# Antibody mutants at the surface of an mRNA interferase

The target is an mRNA interferase from Actinomycetes, a type of enzyme that cleaves messenger RNA. The site considered here consists of loops and neighbouring strands, together with a few helical residues.

Target sequence: MSQSRLAPWQVWLVDFGNPVGHEEGGVRPAVVVGSTAHCRFPIGMAIVVPLTSRDRGLEHHVRIDSPASGLARPSWARTEDLTAVSTERFRRQQPLGTASSDEIARLSEWLREMVAFTP

The binder is an antibody Fv with a heavy chain (HC) and a light chain (LC).

Starting design: VH: QVQLVESGGGVVRPGRSLRLSCAASGFTFSKSKMNWVRQAPGKGLEWVAYIESSGNTKYYRDSVKGRFTISRDDSKNTLYLQMNSLRTEDTAVYYCARYLEIKDDDGNFSPLIAVWGLGTTVTVSS VL: DIVMTQSPLSLSVTPGEPASISCRSSQSLVDLFGYINLDWYLQKPGHSPQLLIYLESRRFSGVPDRFSGSGSGTEYTLKISRVEAEDVGVYYCMQGNQYPYTFGQGTKLEIK

The predicted pose of the binder on its target:
């Protein structure tokens, strides 16, 4: 059963499996942050940021709580944990929802800090 | 002392418009998410609309979508509900309500609709 | 939408006696992090609603300990161990698991 079309800023339920070291493990929501181009690659992969329900007070943990996100409570996207996963790890056939424009802006700001775009 | 005071209710014919206001005090309104909830005469409570603290994200129950607009003016600490194309089924007491968030021992936040205004009555009849 | 069904719709209770109100949801109110998103409100005559219980069983600030909530999955109960005259009003359950938030139809509690 294929999932619905992958798109940026969707919130999906993702099974991250057993963690190694300080990785986040288990089933948790995640925000797709791969570009439209990456989402359309026929490779079955998504670039995501996992969410946690715990606020650790870190600026780069971006709060996701808009009604359109499909989350019942405030959650924090840990932008430093940006990772690629197989879409076979998605636990649903549809996204839970989509991040709001304000959330997207904050995610984009901090992801720029987490990825070496400039030499 | 947190207060929410609604106004702008009245009696109107179907198809007309009303604008409700909710004056807020005793908390930082600009950082608060707000709701409208209504109660038809002799009936239960019904959630109507939500607005984020920034004012950019809004959400509506289906029966009012396209007719009602929630908005806020943070310089006046006031929440609004513009109600267009009113129908008899919109007859209700309208409450504004504030989200609270309570942090538990594990550091997780729980959103609550904890603070309600006094209500303002809207009657739509021919 | 999640349908919330309360029973009974009306209660008449002798002061000092217990009362019990049930609420059923059309689907589970347990969210992705294991929290139960079921709240209870009291609307006293002529007043706006006030929060009593949140997250199924947690008392809101200032709520007397004679009020307790329990339940799991799709079945929830509000109990008042000893009803007092000030407890008169209409009790509502509400789910906060998904939008739109929805309420039960209410249970009117009266003193006999």
């Amino acid at each position: 059963m294929s999932q619905s079309r992958l798109a940026p800023w969707q919130v999906w339920l993702v099974d991250f499996g057993n963690p190694v070291g300080h990785e986040e493990g288990g089933v948790r929501p995640a925000v797709v942050v791969g570009s439209t181009a990456h989402c359309r690659f026929p490779i079955g992969m998504a670039i995501v940021v996992p969410l946690t329900s715990r606020d650790r007070g870190l600026e780069h943990h971006v709060r996701i709580d808009s009604p359109a996100s499909g989350l019942a409570r405030p959650s924090w996207a840990r932008t430093e944990d940006l990772t690629a996963v197989s879409t076979e790890r998605f636990r649903r056939q549809q996204p839970l929802g989509t991040a709001s424009s304000d959330e997207i802006a904050r995610l984009s700001e901090w992801l720029r800090e987490m990825v070496a775009f400039t030499p | 002392q947190v207060q929410l005071v609604e106004s702008g209710g009245g009696v109107v014919r179907p198809g007309r418009s009303l604008r409700l206001s909710c004056a807020a005090s005793g908390f930082t309104f600009s950082k608060s998410k707000m709701n409208w909830v209504r109660q038809a005469p002799g009936k239960g409570l019904e959630w109507v609309a939500y607005i984020e603290s920034s004012g950019n994200t809004k959400y509506y129950r289906d029966s009012v979508k396209g007719r009602f607009t929630i908005s806020r003016d943070d310089s006046k600490n006031t929440l609004y509900l513009q109600m267009n194309s009113l129908r008899t089924e919109d007859t209700a007491v309208y409450y504004c309500a504030r989200y609270l968030e309570i942090k538990d021992d594990d550091g997780n936040f729980s959103p609550l609709i904890a603070v309600w205004g006094l209500g303002t009555t809207v009657t739509v009849s021919s | 939408d999640i349908v919330m069904t309360q029973s009974p719709l009306s209660l008449s209770v002798t002061p000092g006696e217990p009362a019990s109100i049930s609420c059923r949801s059309s689907q589970s109110l347990v969210d992705l992090f294991g929290y139960i998103n079921l709240d209870w409100y009291l609307q006293k005559p002529g007043h706006s609603p006030q929060l009593l219980i949140y997250l199924e069983s947690r008392r809101f600030s200032g709520v007397p300990d004679r009020f307790s909530g329990s339940g799991s999955g799709t079945e929830y109960t509000l109990k008042i161990s000893r009803v007092e005259a000030e407890d008169v009003g209409v009790y509502y359950c509400m789910q906060g698991n998904q939008y739109p938030y929805t309420f039960g139809q209410g249970t009117k509690l009266e003193i006999k």

Residues are numbered sequentially along each chain, not by an antibody convention, and those without an HC or LC label belong to the target. All structures and binding effects described here are computed, and none has been measured. Each mutant is made from, and compared with, the best design so far, called the working design.

## HC CDR2 and target P67

Problem: HC Y50 rests against target P67. Is HC Y50E predicted to give a stronger binder, a weaker binder or no change?

Solution: A much weaker binder is predicted, so the starting design stays. The mutant has no reliable modelled pose from which to read new contacts. Aromatic rings pack well against proline, and glutamate probably gives up that fit while adding negative charge near acidic residues such as HC E52 and target D65.

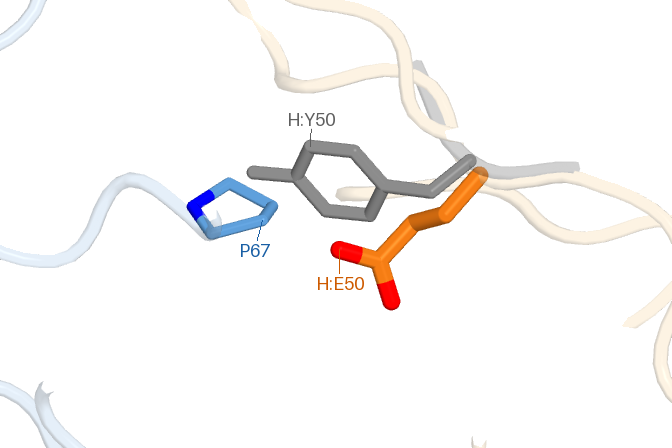
HC Y50E is laid onto the earlier design's pose beside target P67, with the old side chain in gray, the new one in orange and the target in blue. Here and below, any dashes link polar atoms that lie close in one sampled model; a bond that most other predictions lack is treated as absent in the text.

## The loops around target R73

Problem: HC D106 only grazes target R54, while LC N37 hydrogen-bonds to target R73. How does HC D106L with LC N37F look for predicted binding?

Solution: Poor; predicted binding deteriorates sharply, and neither mutation is kept. The bound arrangement becomes uncertain. Phenylalanine cannot reproduce the hydrogen bond and may crowd the arginine, but its effect cannot be separated from that of the leucine.

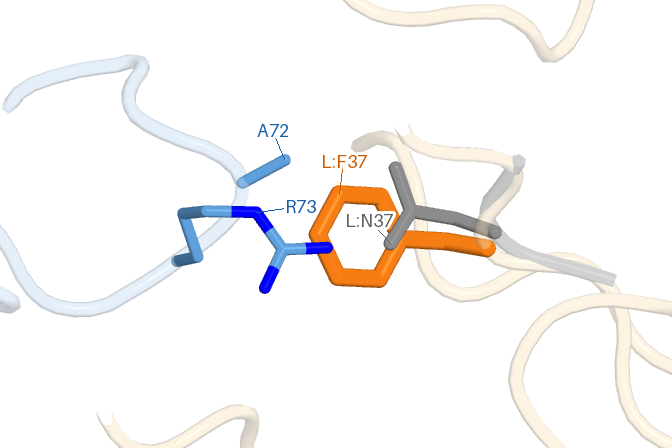
LC N37F is overlaid on the earlier design's pose near target A72 and R73.

Problem: LC Y35 lies against target R73, and LC G96 makes marginal contact with target A72. Would ordering LC Y35D with LC G96L be expected to give you a better binder?

Solution: No, a far worse one is expected, and the working design stands. No dependable pose emerges. Aspartate might seem a natural partner for arginine, but it lacks the broad face that tyrosine offers. Losing that face, forcing leucine into a glycine's space, or both could explain the result.

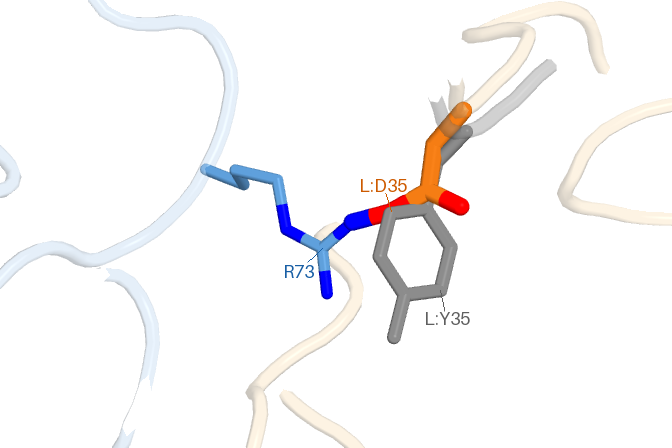
LC Y35D is shown beside target R73.

Problem: HC S110, in CDR3, hydrogen-bonds to target R73. Would the predictions prefer HC S110P to the working design?

Solution: No, the working design is predicted to bind far better and is retained. The mutant cannot be placed on the target with confidence. Proline removes the hydroxyl and restricts the backbone, so it probably costs both the hydrogen bond and the local loop shape.

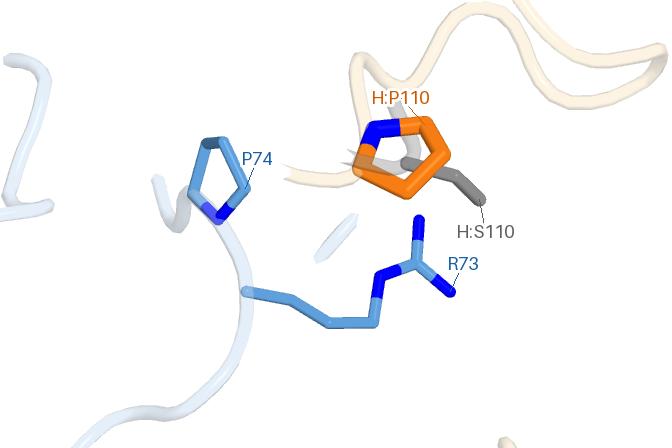
HC S110P is shown with target R73 and P74.

## LC CDR1 and the target's strands

Problem: LC L32 contacts target L13 and P29. Where does LC L32G belong in the predictions: stronger binder, weaker binder or no change?

Solution: It is a stronger predicted binder and becomes the working design. Glycine only brushes target L13, V27, R28 and P29, but neighbouring LC F33 gains contact with target L51 and S75. HC E101 also packs against target P74, while HC S54 loses its hydrogen bond to target D102. A smaller, more flexible residue may let the adjacent aromatic ring settle more fully onto the target.

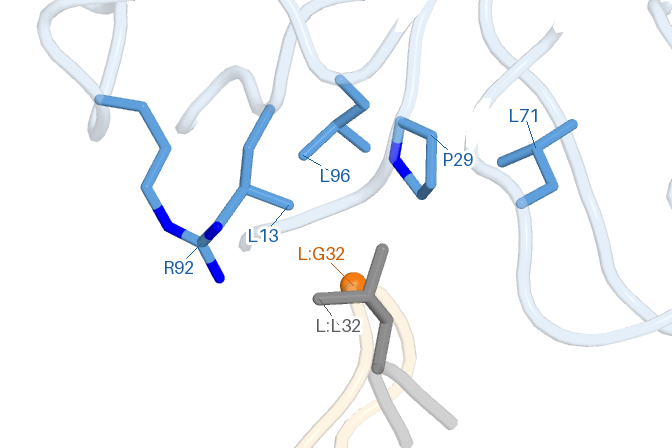
LC L32G is shown among target L13, P29, L71, R92 and L96.

Problem: HC N108 touches and hydrogen-bonds to target S53, and LC G32 skims the strands around target P29. What is the predicted outlook for HC N108Q with LC G32V?

Solution: Unremarkable, with predicted binding about the same, so the pair is not adopted. Glutamine keeps both interactions with S53, and valine restores packing against L13 and P29. The bond from HC S54 to D102 returns, but LC F33 loses L51. These gains and losses may offset one another.

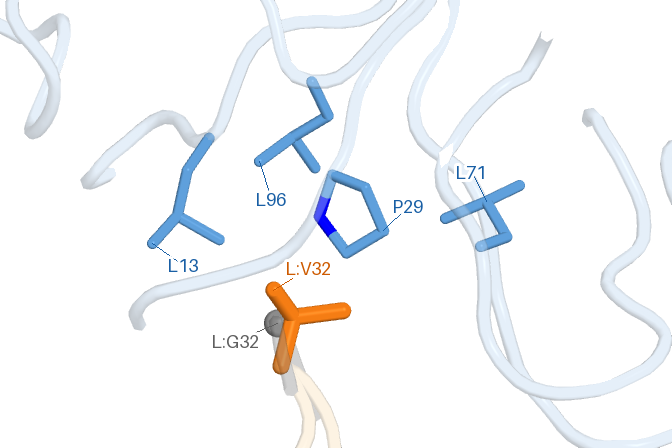
LC G32V is shown with target L13, P29, L71 and L96.

## HC CDR3 and the target's S53 to D55 loop

Problem: HC D106 lightly touches target R54, and HC N108 lies against target S53 and hydrogen-bonds to it. Should you expect a better binder from HC D106E with HC N108H?

Solution: No, a roughly equivalent one is predicted, and the working design is unchanged. The backbone of HC E106 hydrogen-bonds to R54, while histidine keeps the S53 interactions and also reaches R54. The pair preserves charge at one position and hydrogen bonding at the other, which may explain why it is tolerated.

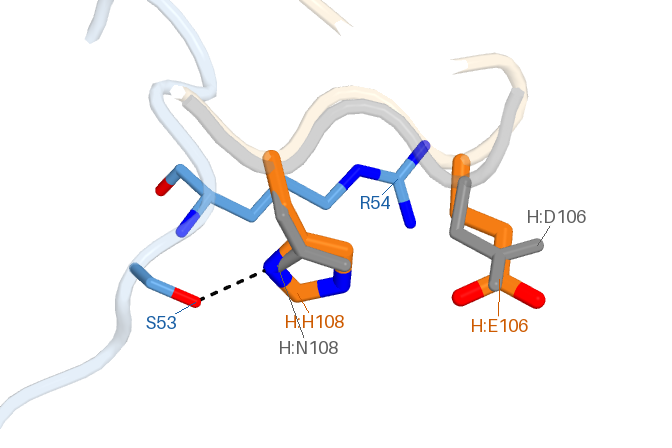
HC N108H and HC D106E are shown beside target S53 and R54.

Problem: HC G107 makes only glancing contact with target S53, R54 and D55. Would HC G107P be favored over the working design for engaging the target?

Solution: No, the working design binds far better in the prediction, so glycine stays. The mutant yields no trustworthy pose. In the starting design, this glycine forms a backbone hydrogen bond with D55. Proline has no amide hydrogen and few allowed conformations, so it may prevent the two loops from aligning.

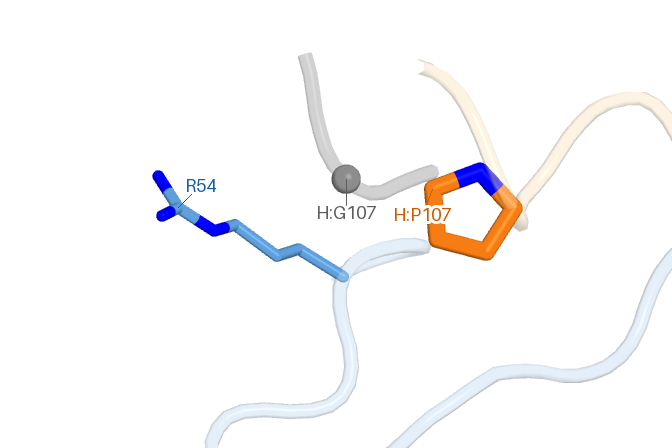
HC G107P is superimposed on the earlier design's pose near target R54.

Problem: HC F109 packs against target D55 and W76, and its backbone hydrogen-bonds to target R73 and the backbone of S53. Does HC F109V sort as a stronger, weaker or unchanged predicted binder?

Solution: It is predicted to be stronger, and it joins LC G32 in the working design. Valine keeps both hydrogen bonds and sits against P74 and W76. HC G107 regains its backbone bond with D55, HC T57 meets P67 and LC F33 reaches R28, although HC N108 stops packing against S53. A compact, branched side chain probably fits better here and may support the extended backbone that pairs with the target loop.

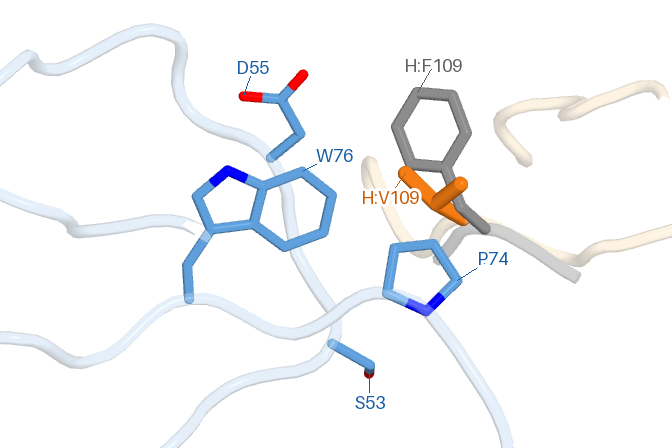
HC F109V is shown with target S53, D55, P74 and W76.

## HC CDR2 beside the target helix

Problem: HC T57 now rests on target P67. How does HC T57F look for binding?

Solution: Computed binding is essentially unchanged, and threonine remains. Phenylalanine also contacts P67, and the backbone of HC D106 gains a hydrogen bond to target R54. Tyrosines already surround this proline, so another ring may have little to add.

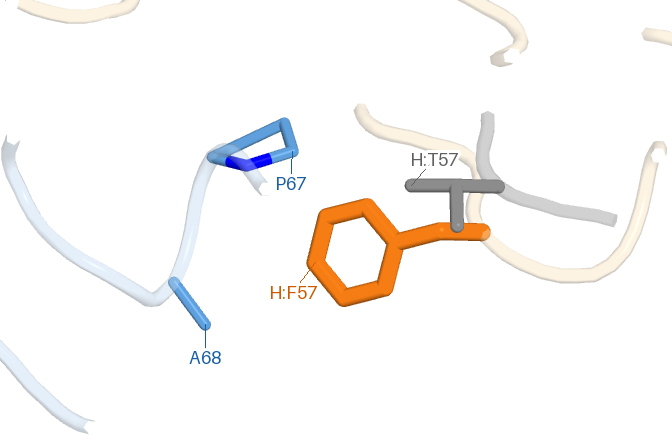
HC T57F is shown next to target P67 and A68.

## HC CDR3 across the target loops

Problem: HC N108 hydrogen-bonds to target S53. Would ordering HC N108W be expected to improve on the binder you have now?

Solution: No, it is predicted to bind far worse and is set aside. Its pose is too uncertain to assign contacts. Tryptophan is much larger than the glutamine and histidine tolerated in the paired mutants, and it probably cannot fit against this loop.

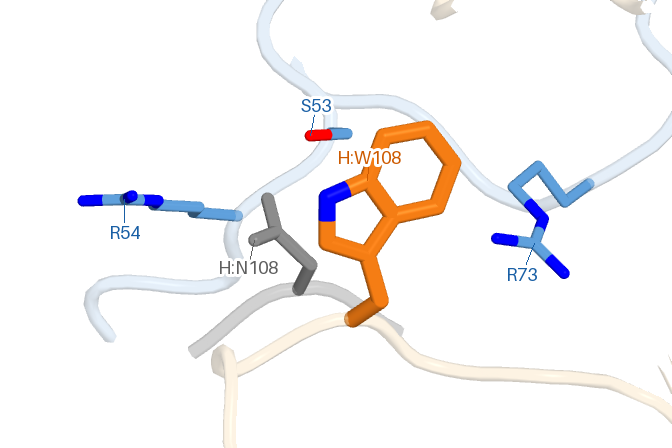
HC N108W is shown with target S53, R54 and R73.

Problem: HC Y99 scarcely reaches target P74, while HC P111 sits against target R73 and P74. Would HC Y99I with HC P111W be preferred over the working design?

Solution: Yes, it is predicted to bind better, and both mutations are carried forward. Isoleucine makes no consistent target contact. Tryptophan retains R73 and P74 and extends to target D65 and A72, while LC N37 loses its hydrogen bond to R73. The broader packing is a plausible cause, but isoleucine may also help by making room, and neither mutation is tested alone.

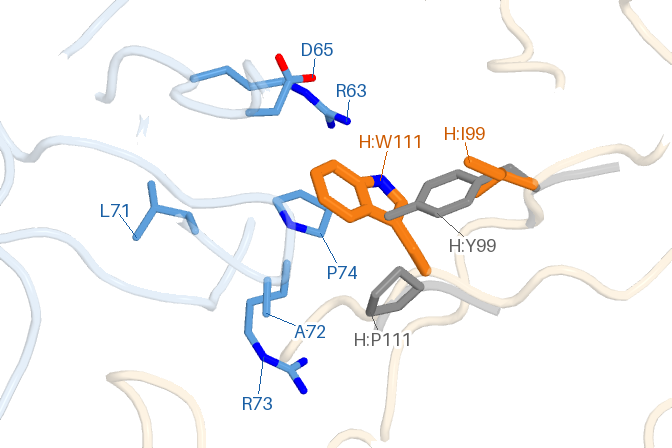
HC P111W and HC Y99I are shown among target R63, D65, L71, A72, R73 and P74.

Problem: HC G107 shares a backbone hydrogen bond with target D55. Which prediction fits HC G107S: stronger binder, weaker binder or no change?

Solution: No appreciable change is predicted, so glycine is kept. Serine makes the same backbone bond. Taken with the proline result, this suggests that the position needs a suitable backbone and can accept a small side chain.

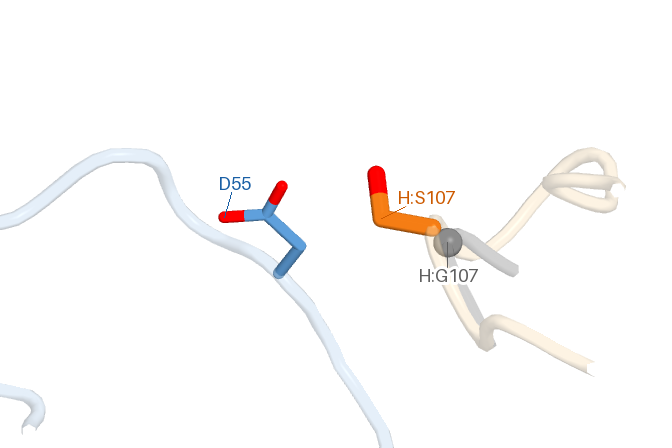
HC G107S is shown beside target D55.

Problem: HC N108 still hydrogen-bonds to target S53. How does HC N108Q look on its own?

Solution: Poor; modelled binding declines, and asparagine stays. Glutamine keeps the hydrogen bond and adds packing against S53 and R54, so the contacts do not explain the decline. The earlier neutral result includes LC G32V and predates the changes to HC CDR3, so the cost of a longer side chain may depend on its surroundings.

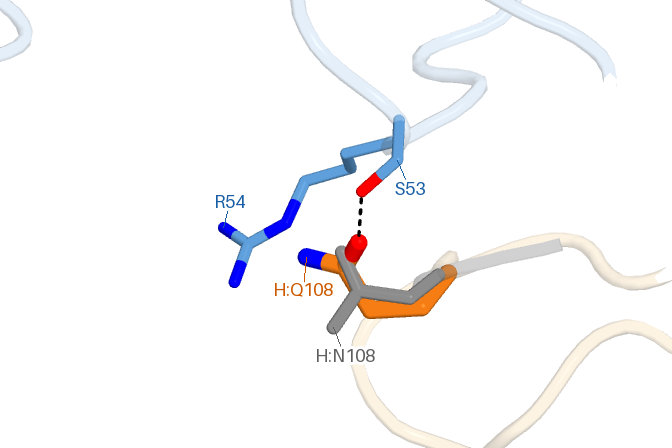
HC N108Q is shown with target S53 and R54.

Problem: HC S110 forms a hydrogen bond with target R73. Would HC S110F be expected to give you a better binder than the working design?

Solution: No, a worse one is expected, and serine is retained. Phenylalanine lies against R73 but loses the hydrogen bond. Since proline also fares badly here, a small polar side chain seems to suit this side of the arginine.

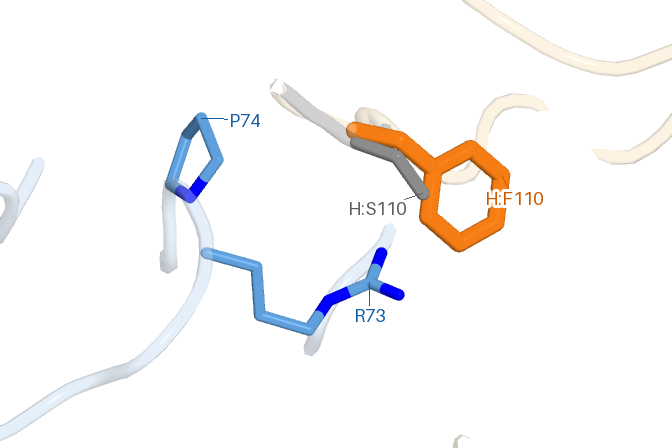
HC S110F is shown beside target R73 and P74.

## The whole interface

The best design overall carries LC L32G, HC F109V, HC Y99I and HC P111W. It is predicted to bind far better than the starting design, and its interface is modelled with confidence.

Final design: VH: QVQLVESGGGVVRPGRSLRLSCAASGFTFSKSKMNWVRQAPGKGLEWVAYIESSGNTKYYRDSVKGRFTISRDDSKNTLYLQMNSLRTEDTAVYYCARILEIKDDDGNVSWLIAVWGLGTTVTVSS VL: DIVMTQSPLSLSVTPGEPASISCRSSQSLVDGFGYINLDWYLQKPGHSPQLLIYLESRRFSGVPDRFSGSGSGTEYTLKISRVEAEDVGVYYCMQGNQYPYTFGQGTKLEIK

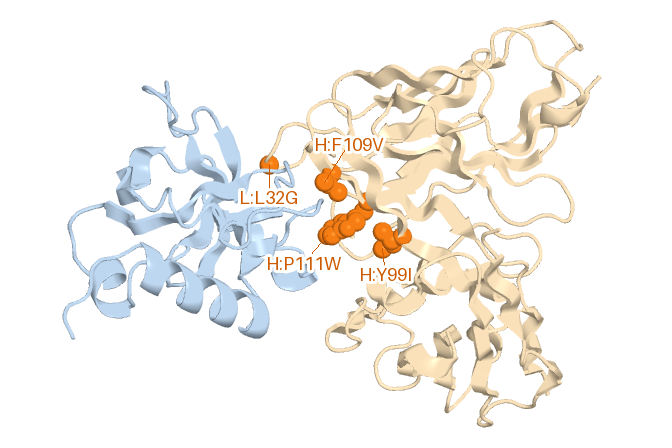
The final complex is shown with the target in pale blue, the binder in pale orange and the side chains that differ from the start as orange spheres.

## What this target wants from a binder

The predictions favor enclosing target R73 with both aromatic and polar partners. LC F33, LC Y35 and HC W111 supply the rings, LC D31 a salt bridge and HC S110 a hydrogen bond. The support for HC W111 comes only in combination with HC I99. Target P67 is met by HC Y50, HC Y59 and LC Y99, with either threonine or phenylalanine at HC position 57. Salt bridges from HC K33 to target D65 and from HC E101 to target R63 complete the modelled interface, although no mutant tests them.

Along target S53 to D55, the predictions favor backbone pairing and modest side chains: glycine or serine at HC position 107, asparagine at 108 and valine at 109. They also prefer glycine to leucine at LC position 32, where LC F33 next door then covers more of the target.

They disfavor proline at HC positions 107 and 110, tryptophan at HC 108, phenylalanine at HC 110 and glutamate at HC 50. In the final design, even glutamine at HC 108 lowers predicted binding. LC N37F with HC D106L, and LC Y35D with LC G96L, are disfavored as pairs, with the share of each mutation unresolved.